Client: My target is a DUF721 domain-containing protein from Nevskiaceae, possibly just one domain of it, and I have an 84-residue minibinder.

Target sequence: MNPQKFDGKPIGDWLRQQPSELRGLLDRARLLADINRALPSWSAEPWVALIRVANVRGETLVIHARTAAALVPLRYRSTALLAWLNQRFCLGCTKTEAKVKPEPAR

Starting binder: DSPLDFLDDYIERLPDDKRRRFRRKLRRLRRRIRRAGPSARGEIALAFAALIKEVGEGLEGDEELFRDFEDAANEALMRFLASQ

Predicted structure:
Amino acid sequence: MNPQKFDGKPIGDWLRQQPSELRGLLDRARLLADINRALPSWSAEPWVALIRVANVRGETLVIHARTAAALVPLRYRSTALLAWLNQRFCLGCTKTEAKVKPEPAR
Amino acid sequence: DSPLDFLDDYIERLPDDKRRRFRRKLRRLRRRIRRAGPSARGEIALAFAALIKEVGEGLEGDEELFRDFEDAANEALMRFLASQ
């Protein structure tokens, strides 16, 4: 793990010092970064590199795919992905929402 | 190509006075990032999160647009934190 440092501190320590209103947003972003860093550990299949978890919205895991090529394998594997992520990150997700969102182009 | 670029489209959906204000804030934040040393990472992350929150407040009246914005914003902030 390559922990990032903010203001000379590990990001977790820095986050605890921030105003509560913004801390939630930053905590969510850190969680998402950790989730996405973990995806290769779940599966080495090439299509996994084409997806990213964009948000955890209630019970919905929001997934963005760089191309439509990832949507079919994701549909077949989404139950396994949910189970794995729920266990590792203590998420309560029961469904996925997926759409094609290329990387920001500019 | 920057995590901040997604804000351009959402800012354009705001009323005129807010649009001008947030365009200026985004421009200033981009400038700060270009000039920033490592010691400014926390300050900049906070400014980015604050701008995201302010833009989102301007979009709350359109539930579908706000939801789309939240997803884009979480991804963008995630990319920013990971790139630092």

What is the site like?

Consultant: It combines a largely hydrophobic helical face, including Leu22, Leu26 and Ala29, with polar strands bearing Arg52, Asn55, Arg57 and Lys99. Binder helices 3 and 4 lie across it. All structures and binding effects here are computed, not measured. Each step makes replacements in the incumbent, the best binder so far.

Client: Does Asp5Tyr/Arg79Phe/Gln84Leu hurt binding?

Consultant: No, predicted binding is essentially unchanged. Tyr5 reaches target Arg106 and Phe79 lies against target Arg52 and Pro104, while position 84 loosens its hold on target Phe6. These peripheral changes bring no net benefit, so the start remains the incumbent.

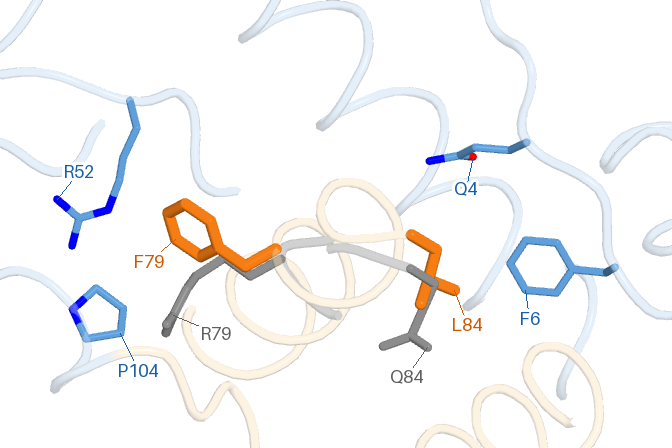
Arg79Phe/Gln84Leu near target Phe6, Arg52 and Pro104, with old side chains gray, new ones orange and target residues blue. These views use one predicted model apiece and draw its polar contacts as dashes; the text goes by what most predictions agree on, which may be fewer bonds.

Client: Which binds more strongly, Ala50Ser/Arg67Gln/Leu77Phe or the incumbent?

Consultant: The incumbent, by a wide predicted margin. Ser50 loses alanine's contact with target Leu22, and Phe77 keeps target Leu25 and Leu26 but loses Ala29. Gln67 stays beside target Arg57. A poorer hydrophobic fit is plausible, though no single replacement can be blamed.

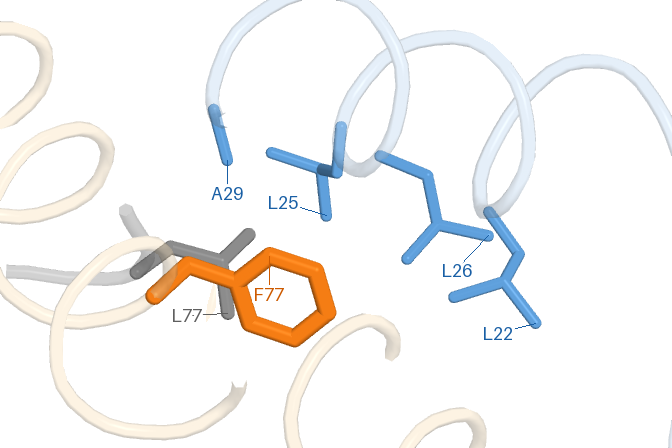
Leu77Phe with target Leu22, Leu25, Leu26 and Ala29.

Client: What happens if I introduce Asp5Phe?

Consultant: Predicted binding stays put. Neither side chain at this helix 1 position holds on to the target, so the ring presumably has nothing to bury against. Asp5 stays.

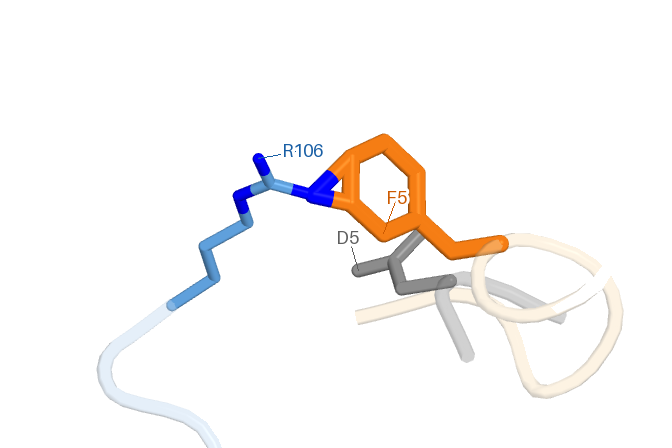
Asp5Phe with target Arg106.

Client: Does Ala49Arg/Ala50Tyr/Arg67Gln make the binder less effective?

Consultant: Yes, it is predicted to bind less well. In helix 3, Arg49 trades target Leu26 for Leu25, and Tyr50 leaves target Leu22 to hydrogen-bond with Glu21. Gln67 still meets target Arg57. The binder shifts and loses contacts with target Phe6, suggesting that the alanine sites cannot accommodate this much bulk.

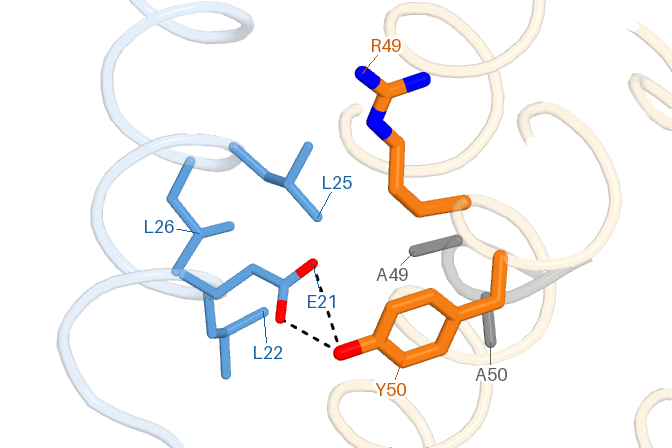
Ala49Arg/Ala50Tyr with target Glu21, Leu22, Leu25 and Leu26.

Client: Tell me what Ala50Phe/Asn74Asp/Leu77Arg does to affinity.

Consultant: It sharply lowers predicted affinity, leaving no reliable bound structure to inspect. Ala50 and Leu77 ordinarily meet target leucines, and Asn74 hydrogen-bonds to target Asn55. Adding bulk and charge to that largely nonpolar seam could explain the result.

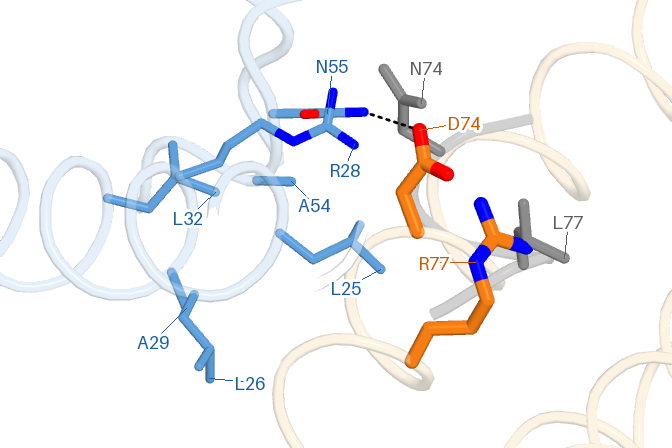
Asn74Asp/Leu77Arg with target Leu25, Leu26, Ala29, Leu32 and Asn55.

Client: True or false: Ser2Pro costs some binding.

Consultant: False; it gains predicted binding and becomes the incumbent. Both residues only graze target Arg106, and binder Arg41 and Met78 even lose contacts, so the interface does not explain the gain. Proline may steady the start of helix 1.

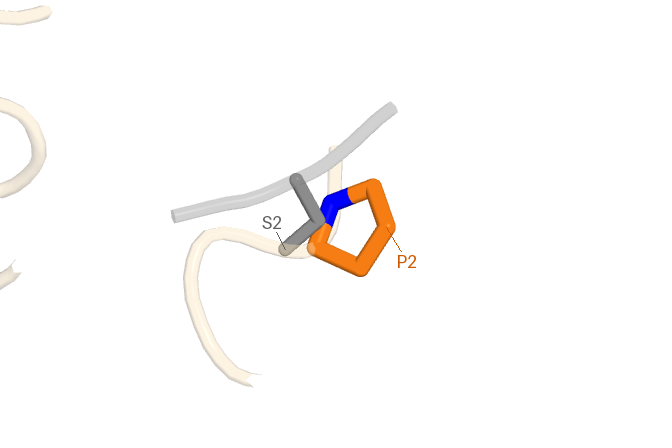
Ser2Pro, with no target residue close enough to show.

Client: Does Gly42Leu/Lys53Val/Asn74Ile/Glu75Met hurt binding?

Consultant: Yes, badly, in the predictions. Leu42 meets target Trp14, Val53 moves from target Leu22 to Glu21, and Ile74 spreads over the target helix. But Asn74's hydrogen bond to target Asn55 disappears, as do Glu75's bonds to target Arg52 and His64. Added hydrophobic contact apparently does not compensate for the combined disruption.

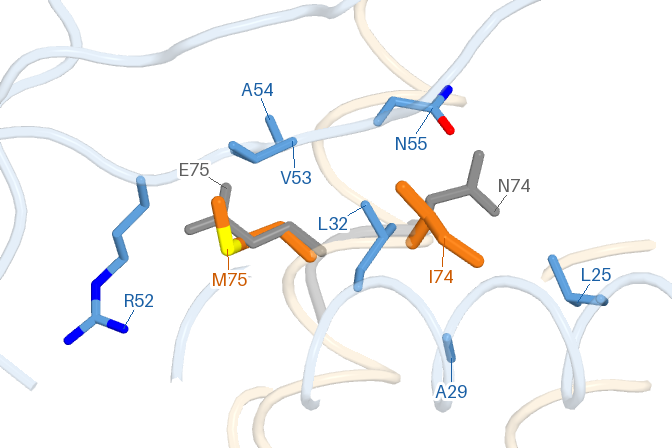
Asn74Ile/Glu75Met with target Leu32, Arg52, Ala54 and Asn55.

Client: How does Ala49Pro/Ile52Thr/Arg79Tyr/Gln84Met rank against the incumbent?

Consultant: The incumbent is predicted to bind more strongly. Tyr79 gains a hydrogen bond to target Glu103 and Met84 meets target Phe6, but Thr52 loses target Leu25, and binder Leu77 and Met78 leave target Ala29. Pro49 still touches target Leu26, yet may distort helix 3. The edges seem to gain at the center's expense.

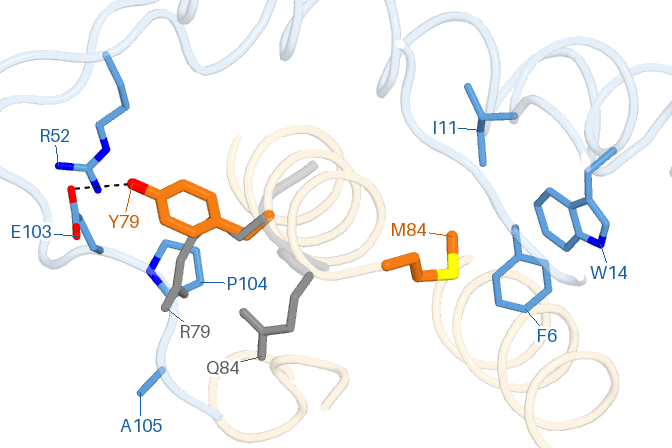
Arg79Tyr/Gln84Met with target Phe6, Glu103 and Pro104.

Client: What happens with Asp1Gln/Leu46Phe/Arg67Gln?

Consultant: Predicted binding increases, making this the incumbent. Leu46 touches target Trp14 and Gln18, whereas Phe46 spans Trp14, Leu22, Arg23 and Leu26, a good setting for a broad ring. Gln67 removes a positive charge beside target Arg57 and forms a backbone hydrogen bond with it. Gln1 stays clear of the target. Phe46 and Gln67 are plausible contributors, but neither is isolated, and Gln67 also appears in earlier losing combinations.

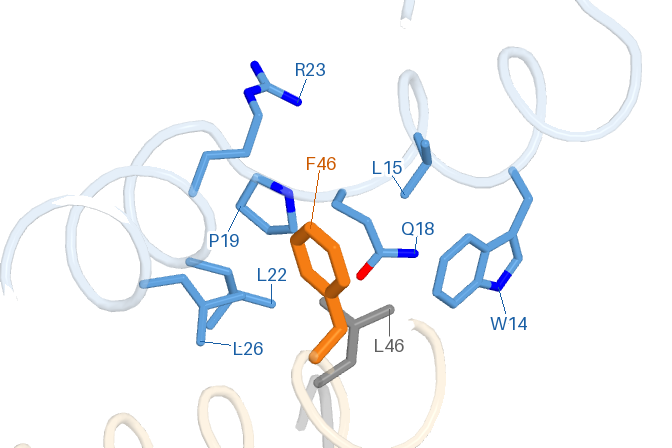
Leu46Phe with target Trp14, Gln18, Leu22, Arg23 and Leu26.

Client: Does Arg41Lys/Glu43Gln/Phe69His leave the binder less effective?

Consultant: Yes, far less effective, as modelled. None of the original residues holds the target, and Gln43 only skims target Lys5 and Asp7. Binder Leu4 and Asp5 lose backbone hydrogen bonds to target Arg106. The cause is unclear, though Phe69 may support the binder's own fold.

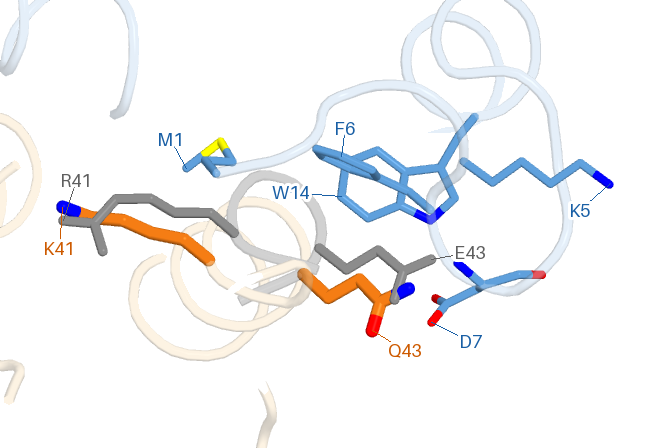
Glu43Gln/Arg41Lys near target Lys5, Phe6 and Asp7.

Client: What does Gly42Leu alone do to affinity?

Consultant: It lowers predicted affinity. Where glycine has no lasting contact, leucine reaches target Phe6, Ile11, Trp14 and Leu15. Elsewhere, hydrogen bonds to target Asn55, Arg57 and Arg106 vanish. The extra bulk may disturb how the binder sits, so more local contact need not help.

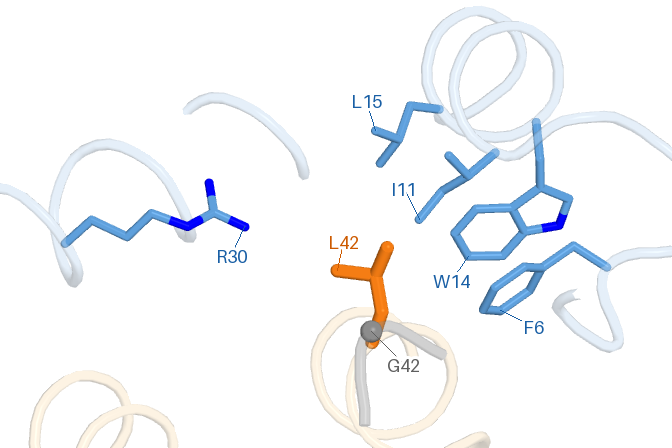
Gly42Leu with target Phe6, Ile11, Trp14 and Leu15.

Client: True or false: Glu70Gln costs some binding.

Consultant: True, predicted binding drops. In helix 4, Glu70 hydrogen-bonds to target Asn55 and forms a salt bridge with target Arg57. Gln70 loses both and merely brushes Asn55. Since their shapes are similar, the negative charge probably matters.

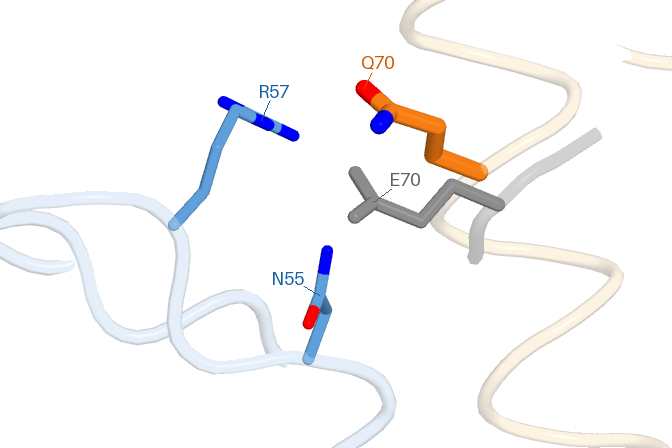
Glu70Gln with target Asn55 and Arg57.

Client: Does Pro3Tyr/Arg13Lys/Glu43Gln/Asp71Glu hurt binding?

Consultant: No, it is predicted to help, and becomes the incumbent. Asp71 bonds with target Asn55 and Arg57. The longer Glu71 gives up Asn55 but bridges target Arg57 and Lys99, hydrogen-bonds to His64 and rests against Ala54 and Val62. Tyr3 drops the contact with target Arg106, while Lys13 and Gln43 stay off the interface. Glu71's reach is the likeliest explanation, though it is not tested alone.

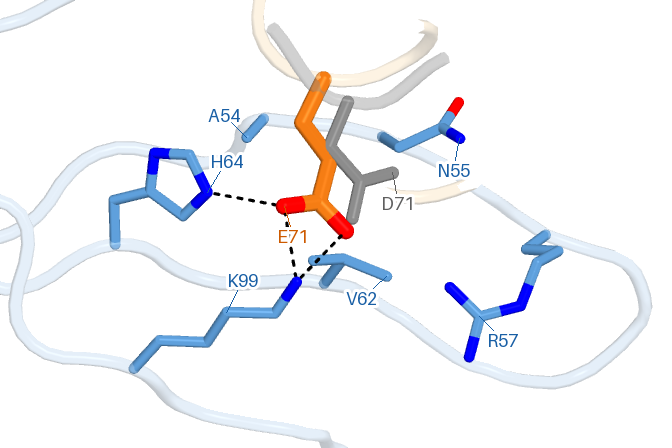
Asp71Glu with target Ala54, Asn55, Arg57, Val62, His64 and Lys99.

Client: Which is stronger, Phe6Leu/Phe46Arg/Ala72Leu or the incumbent?

Consultant: The predictions favor the incumbent. Arg46 touches target Trp14 and Leu22 but loses Arg23 and Leu26, and the binder shifts. Leu6 meets target Pro104, while Leu72 makes no lasting contact. A positive charge probably suits the patch beside target Arg23 less well than a ring does.

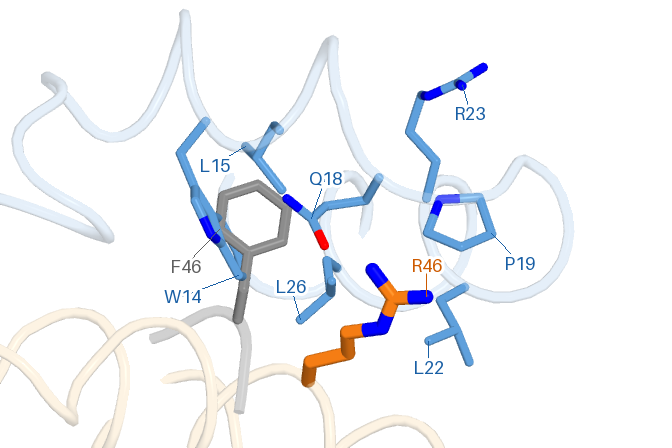
Phe46Arg with target Trp14, Leu22, Arg23 and Leu26.

Client: What happens if I introduce Gln43Glu/Gln67Glu/Ala76Gly?

Consultant: Predicted binding holds steady, so the incumbent stays. Glu67 adds a salt bridge to target Arg57, while positions 43 and 76 remain off the interface. Binder Glu71 now sits near target Glu97, so repulsion, or glycine loosening helix 4, may offset any benefit.

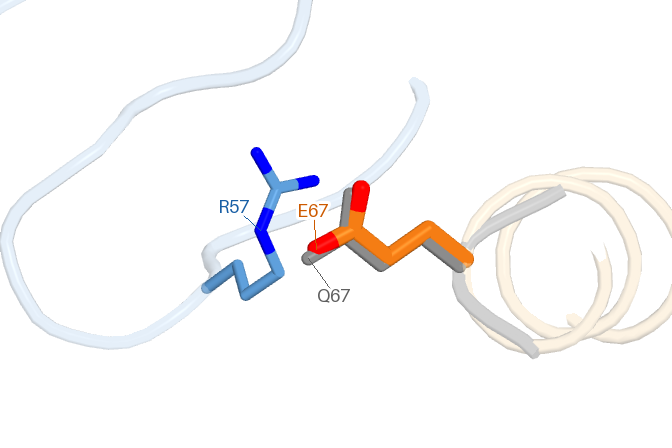
Gln67Glu with target Arg57.

Client: Does Glu75Gln make the binder less effective?

Consultant: No, it is predicted to be about equally effective. The salt bridge to target Arg52 dwindles to a glancing contact, suggesting that this charge matters less than Glu70's. Glu75 stays.

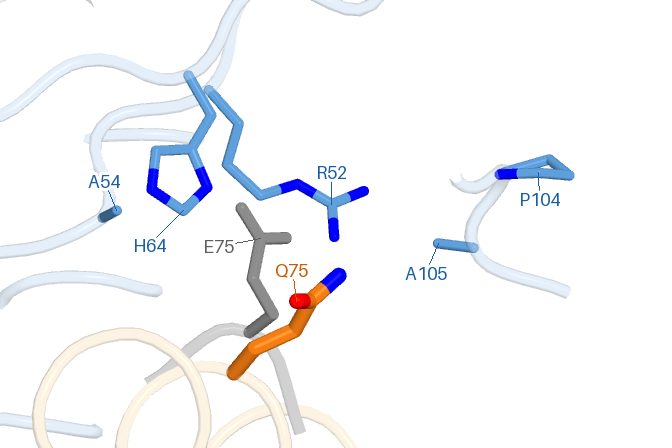
Glu75Gln with target Arg52, Ala54 and His64.

Client: Tell me what Asp5Thr/Gly42Ala/Glu70Tyr/Ala72Gln does to affinity.

Consultant: Predicted affinity falls steeply, and no dependable bound arrangement emerges. In the incumbent, Asp5 touches target Arg106, Ala72 grazes target Ala105, and Glu70 hydrogen-bonds to target Asn55. Removing Glu70's charge and enlarging Gly42 both echo earlier losses, but the blame cannot be divided.

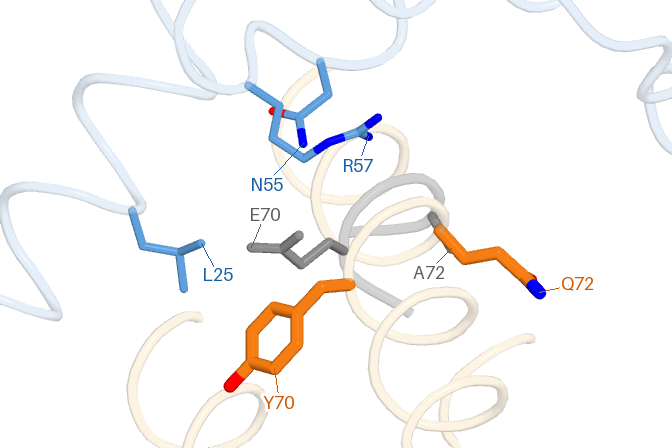
Glu70Tyr/Ala72Gln with target Leu25, Asn55 and Arg57.

Client: True or false: Gln43Ile/Ala47Met/Arg79Asp costs some binding.

Consultant: False; predicted binding is retained, without improving on the incumbent. Ile43 and Met47 find no lasting target partner. Asp79 swaps light contact with target Pro104 and Ala105 for a salt bridge to target Arg52, while binder Met78 loses target Ala29. Pairing with Arg52 again seems to count for little.

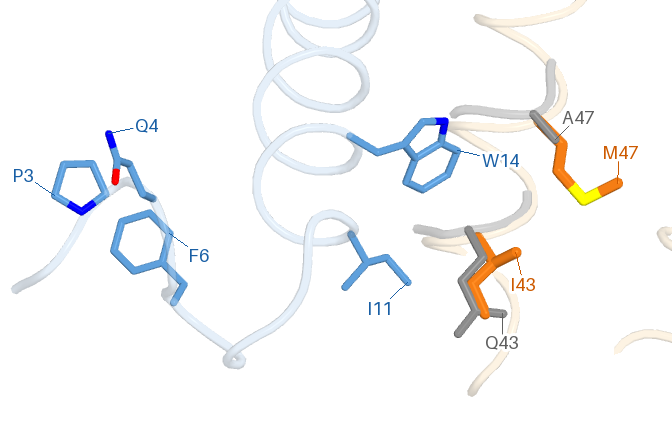
Gln43Ile/Ala47Met near target Phe6, Ile11 and Trp14.

Client: Does Asp5His hurt binding?

Consultant: No, computed binding is about the same. His5 lets go of target Arg106, so that contact appears dispensable. The incumbent stays.

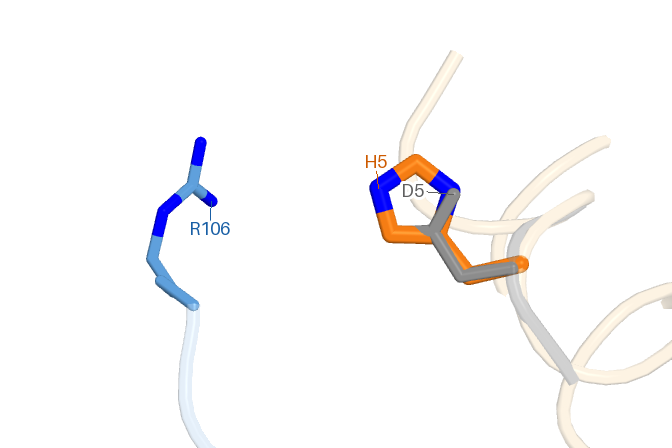
Asp5His with target Arg106.

Client: Which design is best overall?

Consultant: The one carrying Asp1Gln/Ser2Pro/Pro3Tyr/Arg13Lys/Glu43Gln/Leu46Phe/Arg67Gln/Asp71Glu. It is predicted to bind far better than the start, with a confidently modelled interface.

Its sequence is: QPYLDFLDDYIEKLPDDKRRRFRRKLRRLRRRIRRAGPSARGQIAFAFAALIKEVGEGLEGDEELFQDFEEAANEALMRFLASQ

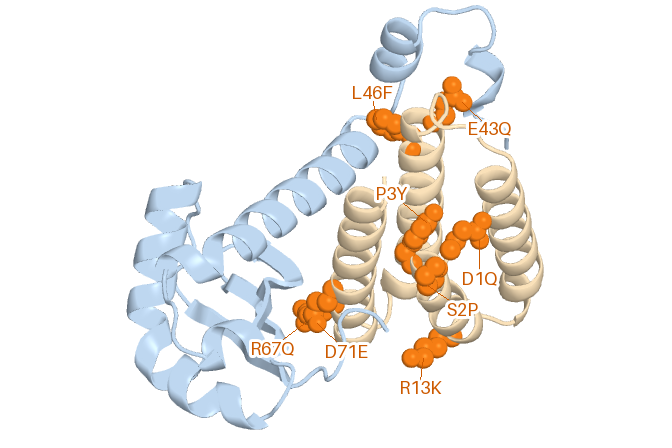
The final complex, with the target pale blue, the binder pale orange and side chains that differ from the start as orange spheres.

Client: What does this target want from a binder?

Consultant: The predictions favor a close hydrophobic fit beside an acidic patch. On binder helix 3, that means an aromatic Phe46 and small Ala45, Ala49 and Ala50 against target Leu22 and Leu26. On helix 4, Leu77, Met78 and Leu81 cover the surface around target Ala29.

Facing the target's strands, they favor an acidic Glu70 and a polar Asn74 near Asn55, a long acidic Glu71 reaching Arg57, His64 and Lys99, and Asp68 beside Lys99. Binder position 67 accepts glutamine or glutamate, proline suits position 2, and positions 5, 75 and 79 look more forgiving.

The clearest things to avoid, each tested alone, are leucine at binder position 42 and neutralizing Glu70. Evidence from combined replacements also argues against bulk at 49 and 50, arginine at 46 or 77, and giving up Asn74's hydrogen bonds.